User: The target is endonuclease III from Escherichia coli.

Target sequence: MNKAKRLEILTRLRENNPHPTTELNFSSPFELLIAVLLSAQATDVSVNKATAKLYPVANTPAAMLELGVEGVKTYIKTIGLYNSKAENIIKTCRILLEQHNGEVPEDRAALEALPGVGRKTANVVLNTAFGWPTIAVDTHIFRVCNRTQFAPGKNVEQVEEKLLKVVPAEFKVDCHHWLILHGRYTCIARKPRCGSCIIEDLCEYKEKVDI

Starting nanobody: QVQLVESGGALVQPGGSLRLSCAASGFTSDIAAMRWYRQAPGKEREWVAAITLRTGRITYEDSVKGRFTISRDDARNTVYLQMNSLKPEDTAVYYCAAVELTEVGGGLYEISGIHWGQGTQVTVSS

This is the structural model for those sequences.
């Protein structure tokens, strides 16, 4: 896919949704970090239902530690992998208090040192809470980038690297949210909705449906 | 060069309100966010509220959530902190900050600087 097509795709995505946002509910960097940890292999709807009950009783590292692993589990047991997620949340809160004055560090290496926080989670937190022009790549973005040929790659790391090279600076900060929403609601895994796709004519996918 | 000037600090009674302003000049596209910090006597400077500049995302420290509102005048490079229901524990010097990023290769970024204002004193006392 050439530079002109990429620019037109980004321009249309921006025109259609000028201020894309995460569908996860949060009011602080800590609440975002916890919500993103919970969102691994879970829907944003299920995470938001759990955090709506959890955050009124514990939305700081100290309050989460007081709740403890078993307390956290009672609020998140409807979420997949909740046992390991509860353990990682408590370990993370302890590290935040002991090493970061109870604050979420605005530093990639420090974020990635937190239990359960990898490259993707660190990118989401830096972008969404701190405004960094990072482009986290999940399964939705991986699918969209490879189908459209916008930024093809064999794995999420290669797709991220390509995105960082080909996305102009002015589009980087919103790019994650445009692409993830497109993958969730238009370019879905089963039977993509190519008939209503606003970038269908620019998309290089060879298996388009319902045109 | 980014320069930040805070104003609006005052003495106010508990339960009162204040609005702080932070006027920025020399504002560039490399600024990721504008933030309010505060430093109470004998304490470390702590984060209070933030707004991301391109995306307009807003976050708050827990103790001020629901009482403080950060906002931005898009046209004026000015950030505000509306402080309602003020408590004695809100007594501090309030600082405006702008977080500057630089690219370090491969589309990766790091903080190249935090630009600080000189601060404005807020005192909540009966």

All structures and binding effects here are predicted rather than measured.

Numbering each chain sequentially, what happens on swapping the nanobody's threonine 55 to asparagine?

Expert: Computed binding goes down. Thr55, in the CDR2 loop, rests against the target's Val173, whereas asparagine only grazes target Asn127, Val173 and Asp174. Threonine's methyl group probably suits the valine better than a polar amide does. The starting design remains the parent, the best so far.

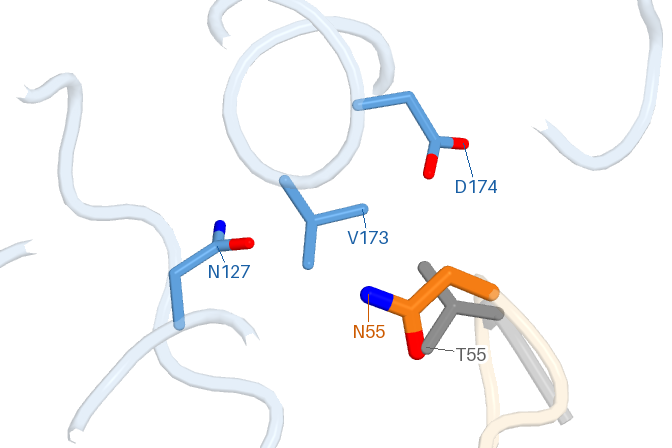
Threonine 55 to asparagine near target Asn127, Val173 and Asp174, with the old side chain gray, the new one orange and target residues blue. Throughout, dashed lines are the polar contacts of just the one model drawn; some don't hold up in repeat predictions, and the text doesn't count them.

User: What about arginine 57 to alanine, leucine 101 to glycine and isoleucine 111 to proline?

Expert: This mutant comes out far behind in the prediction. In the parent, Arg57 hydrogen-bonds to target His177 and the Pro20 backbone, while Leu101 and Ile111 in CDR3 lie against target Trp132. Stripping hydrophobic cover from that ring may be costly, but the mutant cannot be placed reliably, so its contacts are unknown.

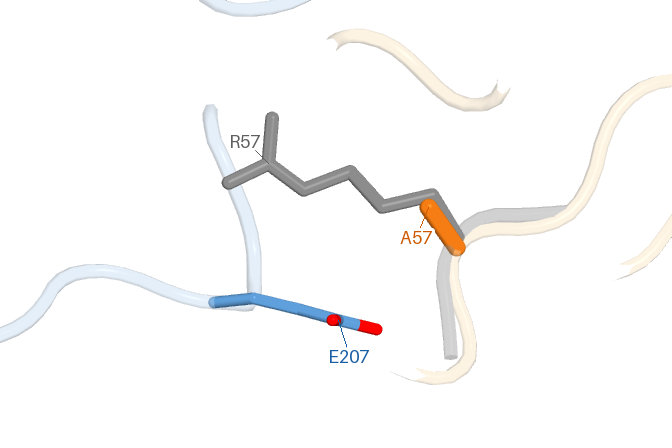
Arginine 57 to alanine, with the parent overlaid on the mutant's pose and target Glu207 drawn.

User: And alanine 32 to leucine, leucine 101 to methionine and isoleucine 111 to valine?

Expert: These swaps are predicted to weaken binding greatly. All three positions border the target's Trp132, though Ala32 in CDR1 only brushes it. The replacements are still hydrophobic, so shape may matter here, but there is no dependable pose to confirm that.

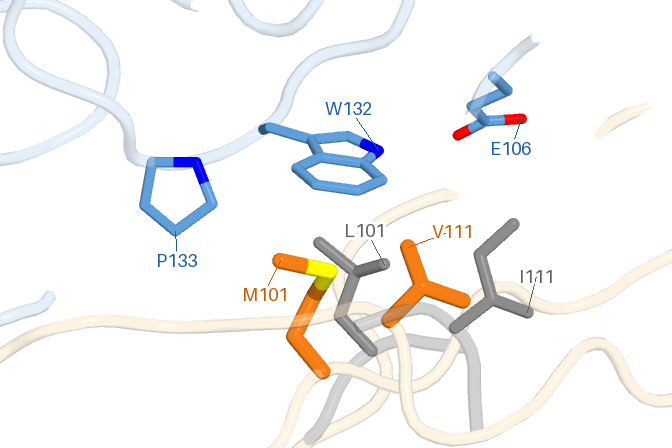
Leucine 101 to methionine and isoleucine 111 to valine, with target Glu106, Trp132 and Pro133.

User: How about arginine 35 to tryptophan, threonine 52 to histidine, glutamate 110 to valine and isoleucine 111 to tryptophan?

Expert: Computed binding drops sharply, and the pose becomes uncertain. Tryptophan cannot reproduce Arg35's salt bridge from CDR1 to target Glu106. The new rings may also crowd the places where Thr52 meets target Phe130 and Gly131 and where Ile111 meets target Trp132. No single swap can be blamed.

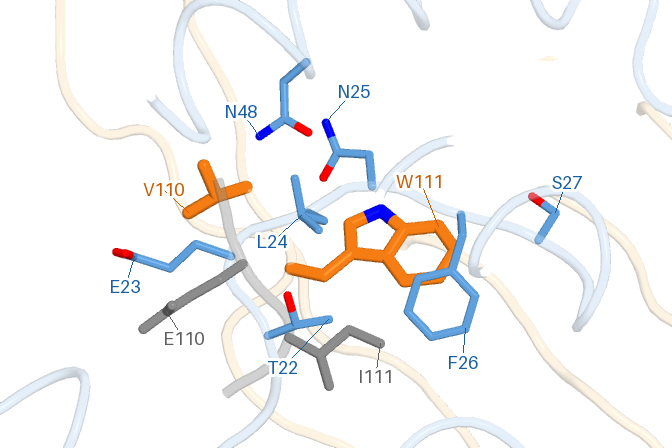
Isoleucine 111 to tryptophan and glutamate 110 to valine, with the parent overlaid on the mutant's pose near target Thr22 through Ser27 and Asn48.

User: What comes of alanine 32 to proline, threonine 52 to valine, arginine 54 to tyrosine and leucine 108 to glycine?

Expert: The mutant falls behind in the prediction. Pro32 and Val52 touch target Gly131, and Tyr54 keeps the contact with target Val173. However, position 52 loses target Phe130, Gly108 makes no lasting contact, and Thr59 comes away from target Ser27, Ser28 and Pro29. Those losses may outweigh Arg35's new hydrogen bond to the target's Phe130 backbone.

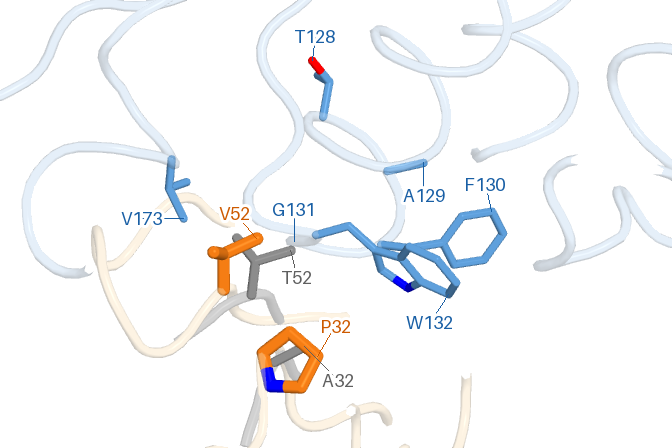
Threonine 52 to valine and alanine 32 to proline, with target Thr128 through Trp132 and Val173.

User: And threonine 55 to asparagine, isoleucine 58 to threonine and isoleucine 111 to arginine?

Expert: Computed binding is about level, so the parent stays. Arg111 keeps isoleucine's contact with target Trp132 and turns simple packing against target Glu106 into a salt bridge. Asn55 again loosens the contact with target Val173, and position 58 remains marginal. A gain at 111 could be offsetting the cost at 55.

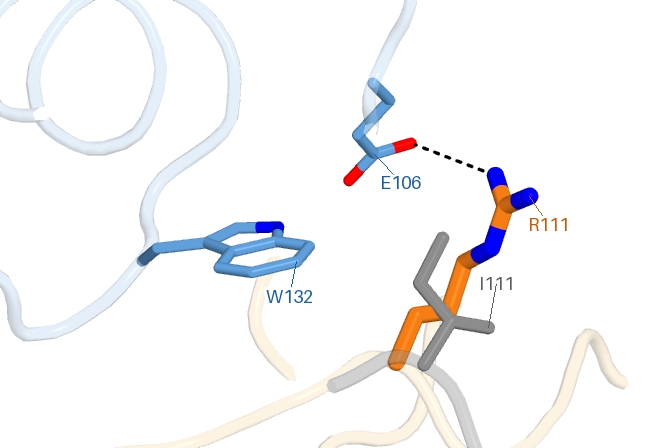
Isoleucine 111 to arginine, with target Glu106 and Trp132.

User: What about arginine 35 to tyrosine, threonine 55 to leucine, threonine 59 to serine and isoleucine 111 to histidine?

Expert: Together they are predicted to weaken binding severely. No reliable pose emerges, but tyrosine lacks the charge that pairs Arg35 with target Glu106. Serine also lacks the methyl group that may help Thr59, in CDR2, fit along target Phe26 through Pro29.

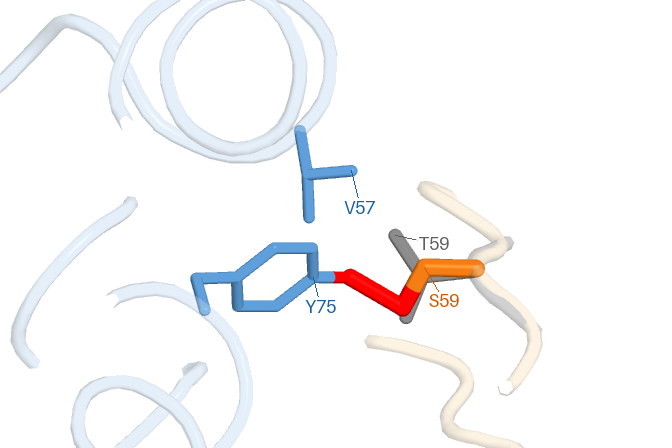
Threonine 59 to serine, with the parent overlaid on the mutant's pose near target Val57 and Tyr75.

User: How do aspartate 30 to proline, isoleucine 31 to proline, threonine 52 to isoleucine and leucine 108 to tyrosine fare?

Expert: Computed binding goes down, which the contacts do not readily explain. Ile52 adds target Ala129 to its neighbors, and Tyr108 settles against target Arg108, Arg119 and Leu164, hydrogen-bonding to Arg119, where leucine made little contact. The nanobody's Asp62 does lose its packing with target Thr60. Positions 30 and 31 stay off the target, though adjacent prolines might strain CDR1.

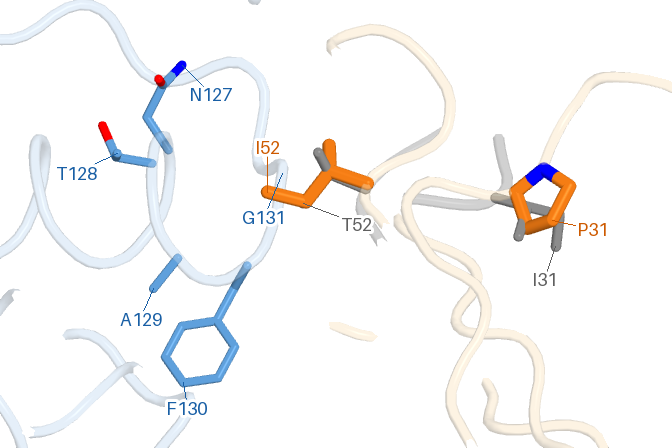
Threonine 52 to isoleucine and isoleucine 31 to proline, with target Asn127 through Gly131.

User: And arginine 54 to glycine, arginine 57 to glycine and isoleucine 111 to proline?

Expert: The prediction puts this mutant far behind. Gly54 hardly reaches target Val173, against which arginine rested, and Gly57 gives up the hydrogen bonds to target Pro20 and His177. Pro111 keeps target Trp132 but loses Glu106. New hydrogen bonds elsewhere, to target Asp174 and His19, apparently fail to compensate.

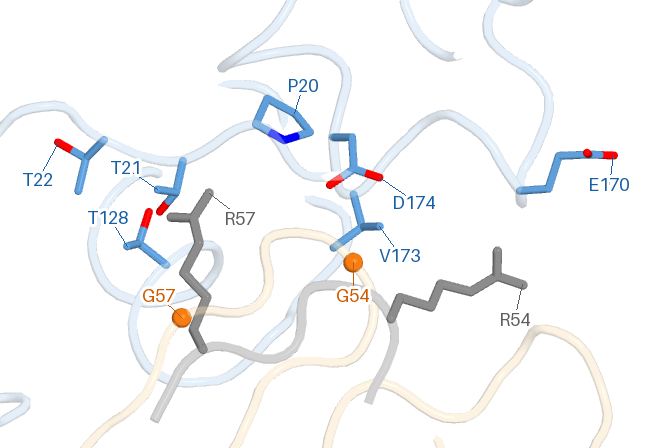
Arginine 57 to glycine and arginine 54 to glycine, with target residues including Pro20, Thr128, Val173 and Asp174.

User: What does arginine 57 to glycine do alone?

Expert: Computed binding goes up, and this mutant becomes the parent. The contacts do not show why: arginine's interactions with target Pro20, Thr128 and His177 vanish, and glycine replaces none. Holding a long, charged side chain there may cost more than it returns. The previous mutant's drop therefore probably involves its other swaps, or their combination with this one.

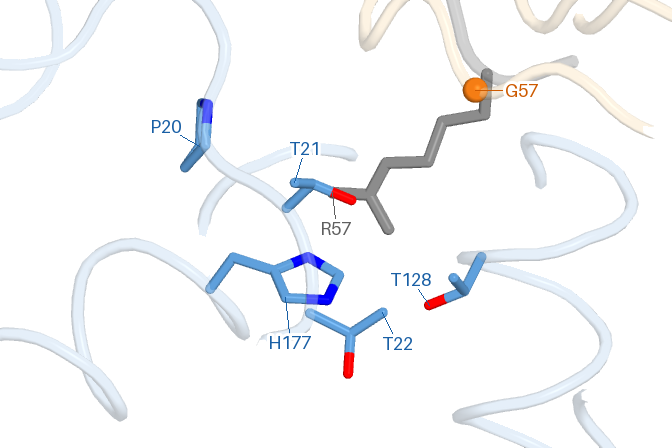
Arginine 57 to glycine, with target Pro20, Thr21, Thr22, Thr128 and His177.

User: From that parent, what about glycine 57 to arginine, valine 99 to threonine and isoleucine 111 to arginine?

Expert: This set is predicted to strengthen binding, and all three swaps carry forward. In CDR3, Val99 only skimmed target Glu106, while the similarly sized threonine sits against it and adds a hydrogen bond. Arg111 bonds to that glutamate's backbone and keeps target Trp132. Nearby, the nanobody's Tyr109 gains a backbone hydrogen bond and its Glu110 a salt bridge, both with target Arg108. The restored Arg57 now hydrogen-bonds to target Thr21. Polar partners around the target's Glu106 plausibly help, but no swap is isolated.

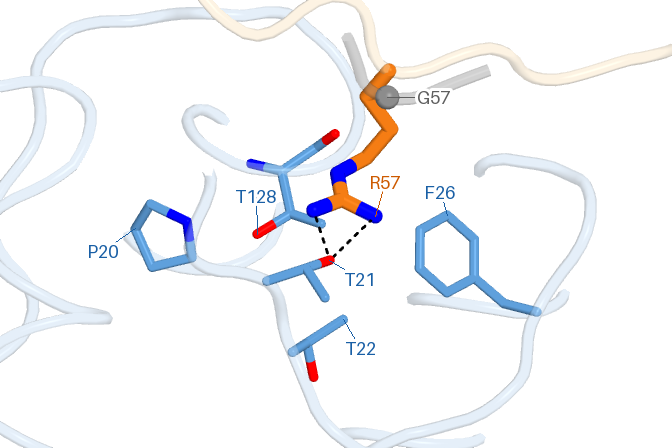
Glycine 57 to arginine, with target Pro20, Thr21, Thr22, Phe26 and Thr128.

User: And alanine 32 to proline by itself?

Expert: Predicted binding is essentially unchanged, and the parent is kept. Proline retains alanine's contact with target Gly131 and adds Trp132. Meanwhile, the links to target Arg108 disappear and Arg57 leaves target Thr128, so gains and losses may cancel.

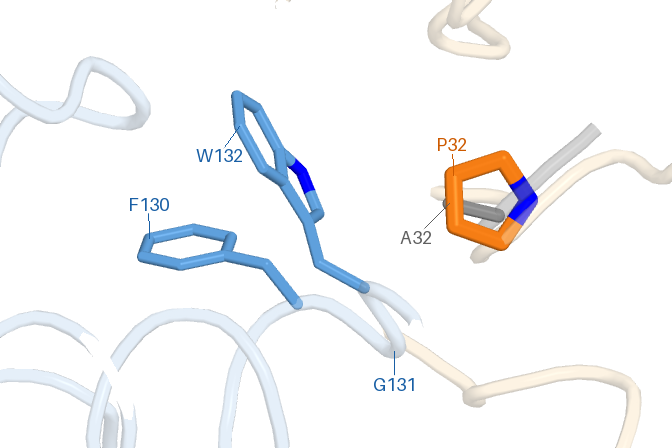
Alanine 32 to proline, with target Phe130, Gly131 and Trp132.

User: What about alanine 32 to phenylalanine, arginine 35 to tyrosine, threonine 59 to valine and tyrosine 109 to glutamate?

Expert: Computed binding falls steeply, with no trustworthy pose. The swaps remove Arg35's charge beside target Glu106 and the Tyr109 ring beside target Pro133. Phenylalanine may also be too large for alanine's place against target Gly131. Any of these could contribute.

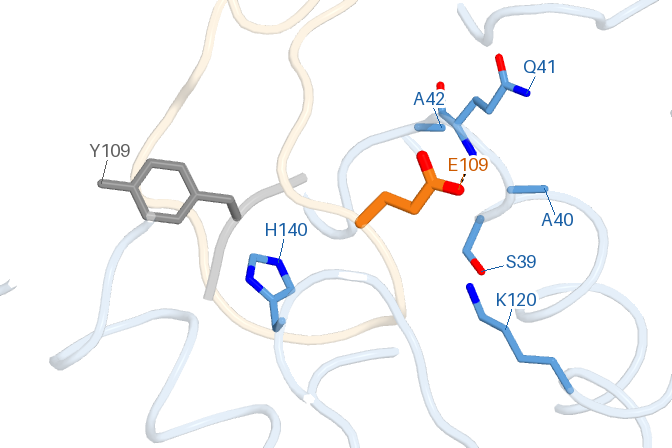
Tyrosine 109 to glutamate, with the parent overlaid on the mutant's pose near target Ser39 through Ala42, Lys120 and His140.

User: And isoleucine 31 to valine, alanine 32 to proline and alanine 33 to asparagine?

Expert: This mutant lands far behind in the prediction and cannot be positioned with confidence. The parent's contacts offer little explanation, since Ile31 has no stable partner and Ala33 only brushes target Phe130. Proline alone is tolerated, so the neighboring swaps, or all three together, may reshape CDR1.

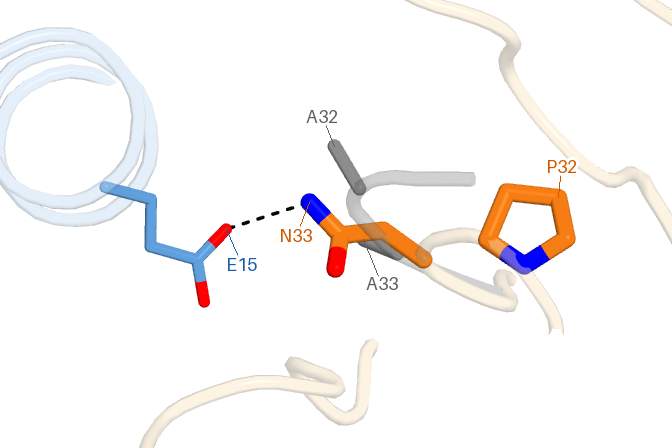
Alanine 32 to proline and alanine 33 to asparagine, with the parent overlaid on the mutant's pose and target Glu15 drawn.

User: What happens with alanine 32 to proline, alanine 33 to asparagine, threonine 52 to isoleucine and isoleucine 58 to threonine?

Expert: Computed binding goes up slightly, making this the new parent. Unlike alanine, Asn33 has an amide side chain, and it hydrogen-bonds to target Glu106 and the Phe130 backbone. Pro32 adds target Trp132, the larger Ile52 adds target Ala129, and position 58 stays off the interface.

Elsewhere, Arg111 gains a salt bridge with target Asp107 and framework Tyr37 bonds to target Glu103, while contacts with target Asn101, Thr128 and Val173 are lost or reduced. The credit cannot be divided, but Pro32 with Asn33 is evidently acceptable in this setting.

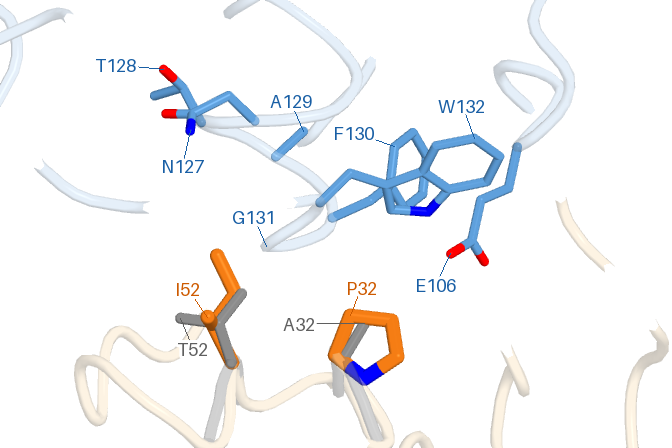
Threonine 52 to isoleucine and alanine 32 to proline, with target Glu106 and Asn127 through Trp132.

User: How about arginine 57 to valine, leucine 101 to phenylalanine and glycine 107 to aspartate?

Expert: These are predicted to weaken binding substantially. Val57 loses arginine's contacts with target Thr21 and Phe26, and the nanobody's new Asp107 loses glycine's backbone hydrogen bond to target Lys172. Phe101 keeps target Trp132 and reaches Pro133, but Tyr109 comes off that proline. The larger ring or the loss of a flexible glycine may rearrange CDR3.

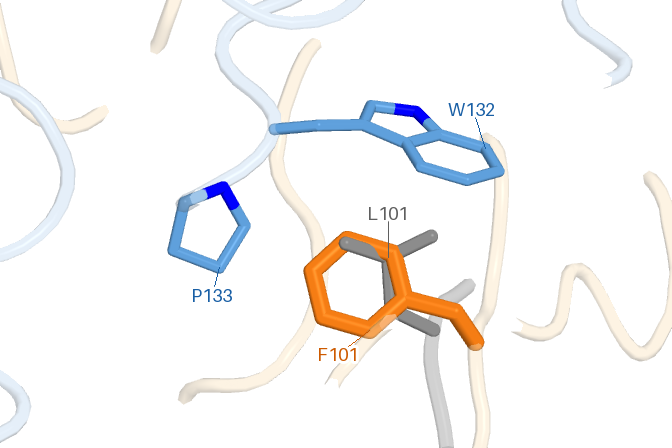
Leucine 101 to phenylalanine, with target Trp132 and Pro133.

User: And threonine 55 to asparagine, arginine 57 to glycine, leucine 108 to glycine and isoleucine 114 to threonine?

Expert: The prediction is roughly a tie, so the parent stands. Gly57 gives up target Thr21 and Phe26, and Gly108 gives up target Leu164, while positions 55 and 114 make little or no contact either way. The framework may compensate, as Arg45 forms a salt bridge with target Glu103 and Tyr60 a backbone hydrogen bond with target Ser27.

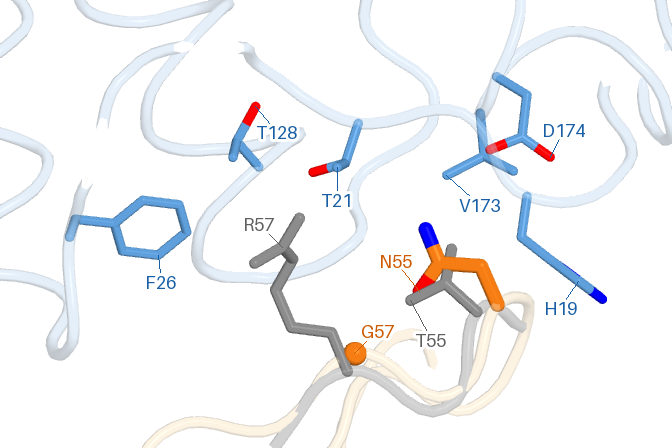
Arginine 57 to glycine and threonine 55 to asparagine, with target His19, Thr21, Phe26, Thr128, Val173 and Asp174.

User: Which design is best overall, and what does this target want?

Expert: The current parent is best, far ahead of the start in predicted binding. It differs by Pro32, Asn33, Ile52, Thr58, Thr99 and Arg111.

Final nanobody: QVQLVESGGALVQPGGSLRLSCAASGFTSDIPNMRWYRQAPGKEREWVAAIILRTGRTTYEDSVKGRFTISRDDARNTVYLQMNSLKPEDTAVYYCAATELTEVGGGLYERSGIHWGQGTQVTVSS

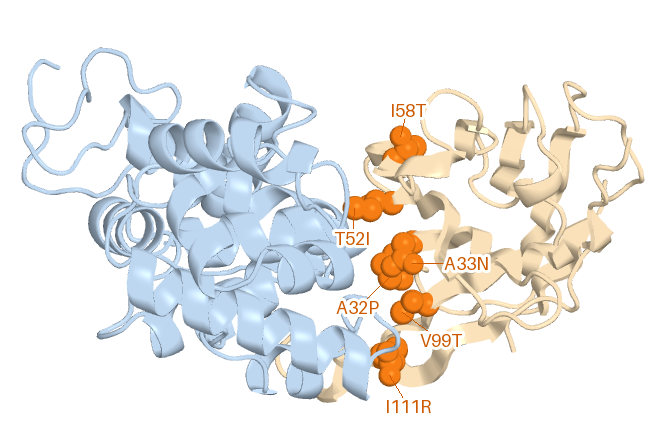
The final complex, with the target pale blue, the nanobody pale orange and side chains that differ from the start as orange spheres.

The predictions favor positive charges and hydrogen-bond donors around the target's Glu103, Glu106 and Asp107, supplied by the nanobody's Asn33, Arg35, Tyr37, Thr99 and Arg111. Along target Ala129 through Pro133, they favor close, largely nonpolar packing from Pro32, Ile52, Leu101 and Tyr109, with Arg111 serving both patches. At the edges, Arg54 meets target Val173, Thr59 meets target Ser27 and Ser28, and Gly107 bonds to target Lys172. Position 57 can do without its arginine.

They disfavor asparagine at 55 on its own. Aromatic residues at 35, replacements for Thr59 or Leu101, and proline, valine, histidine or tryptophan at 111 also look best avoided, although each appears only alongside other swaps, so its individual cost is uncertain.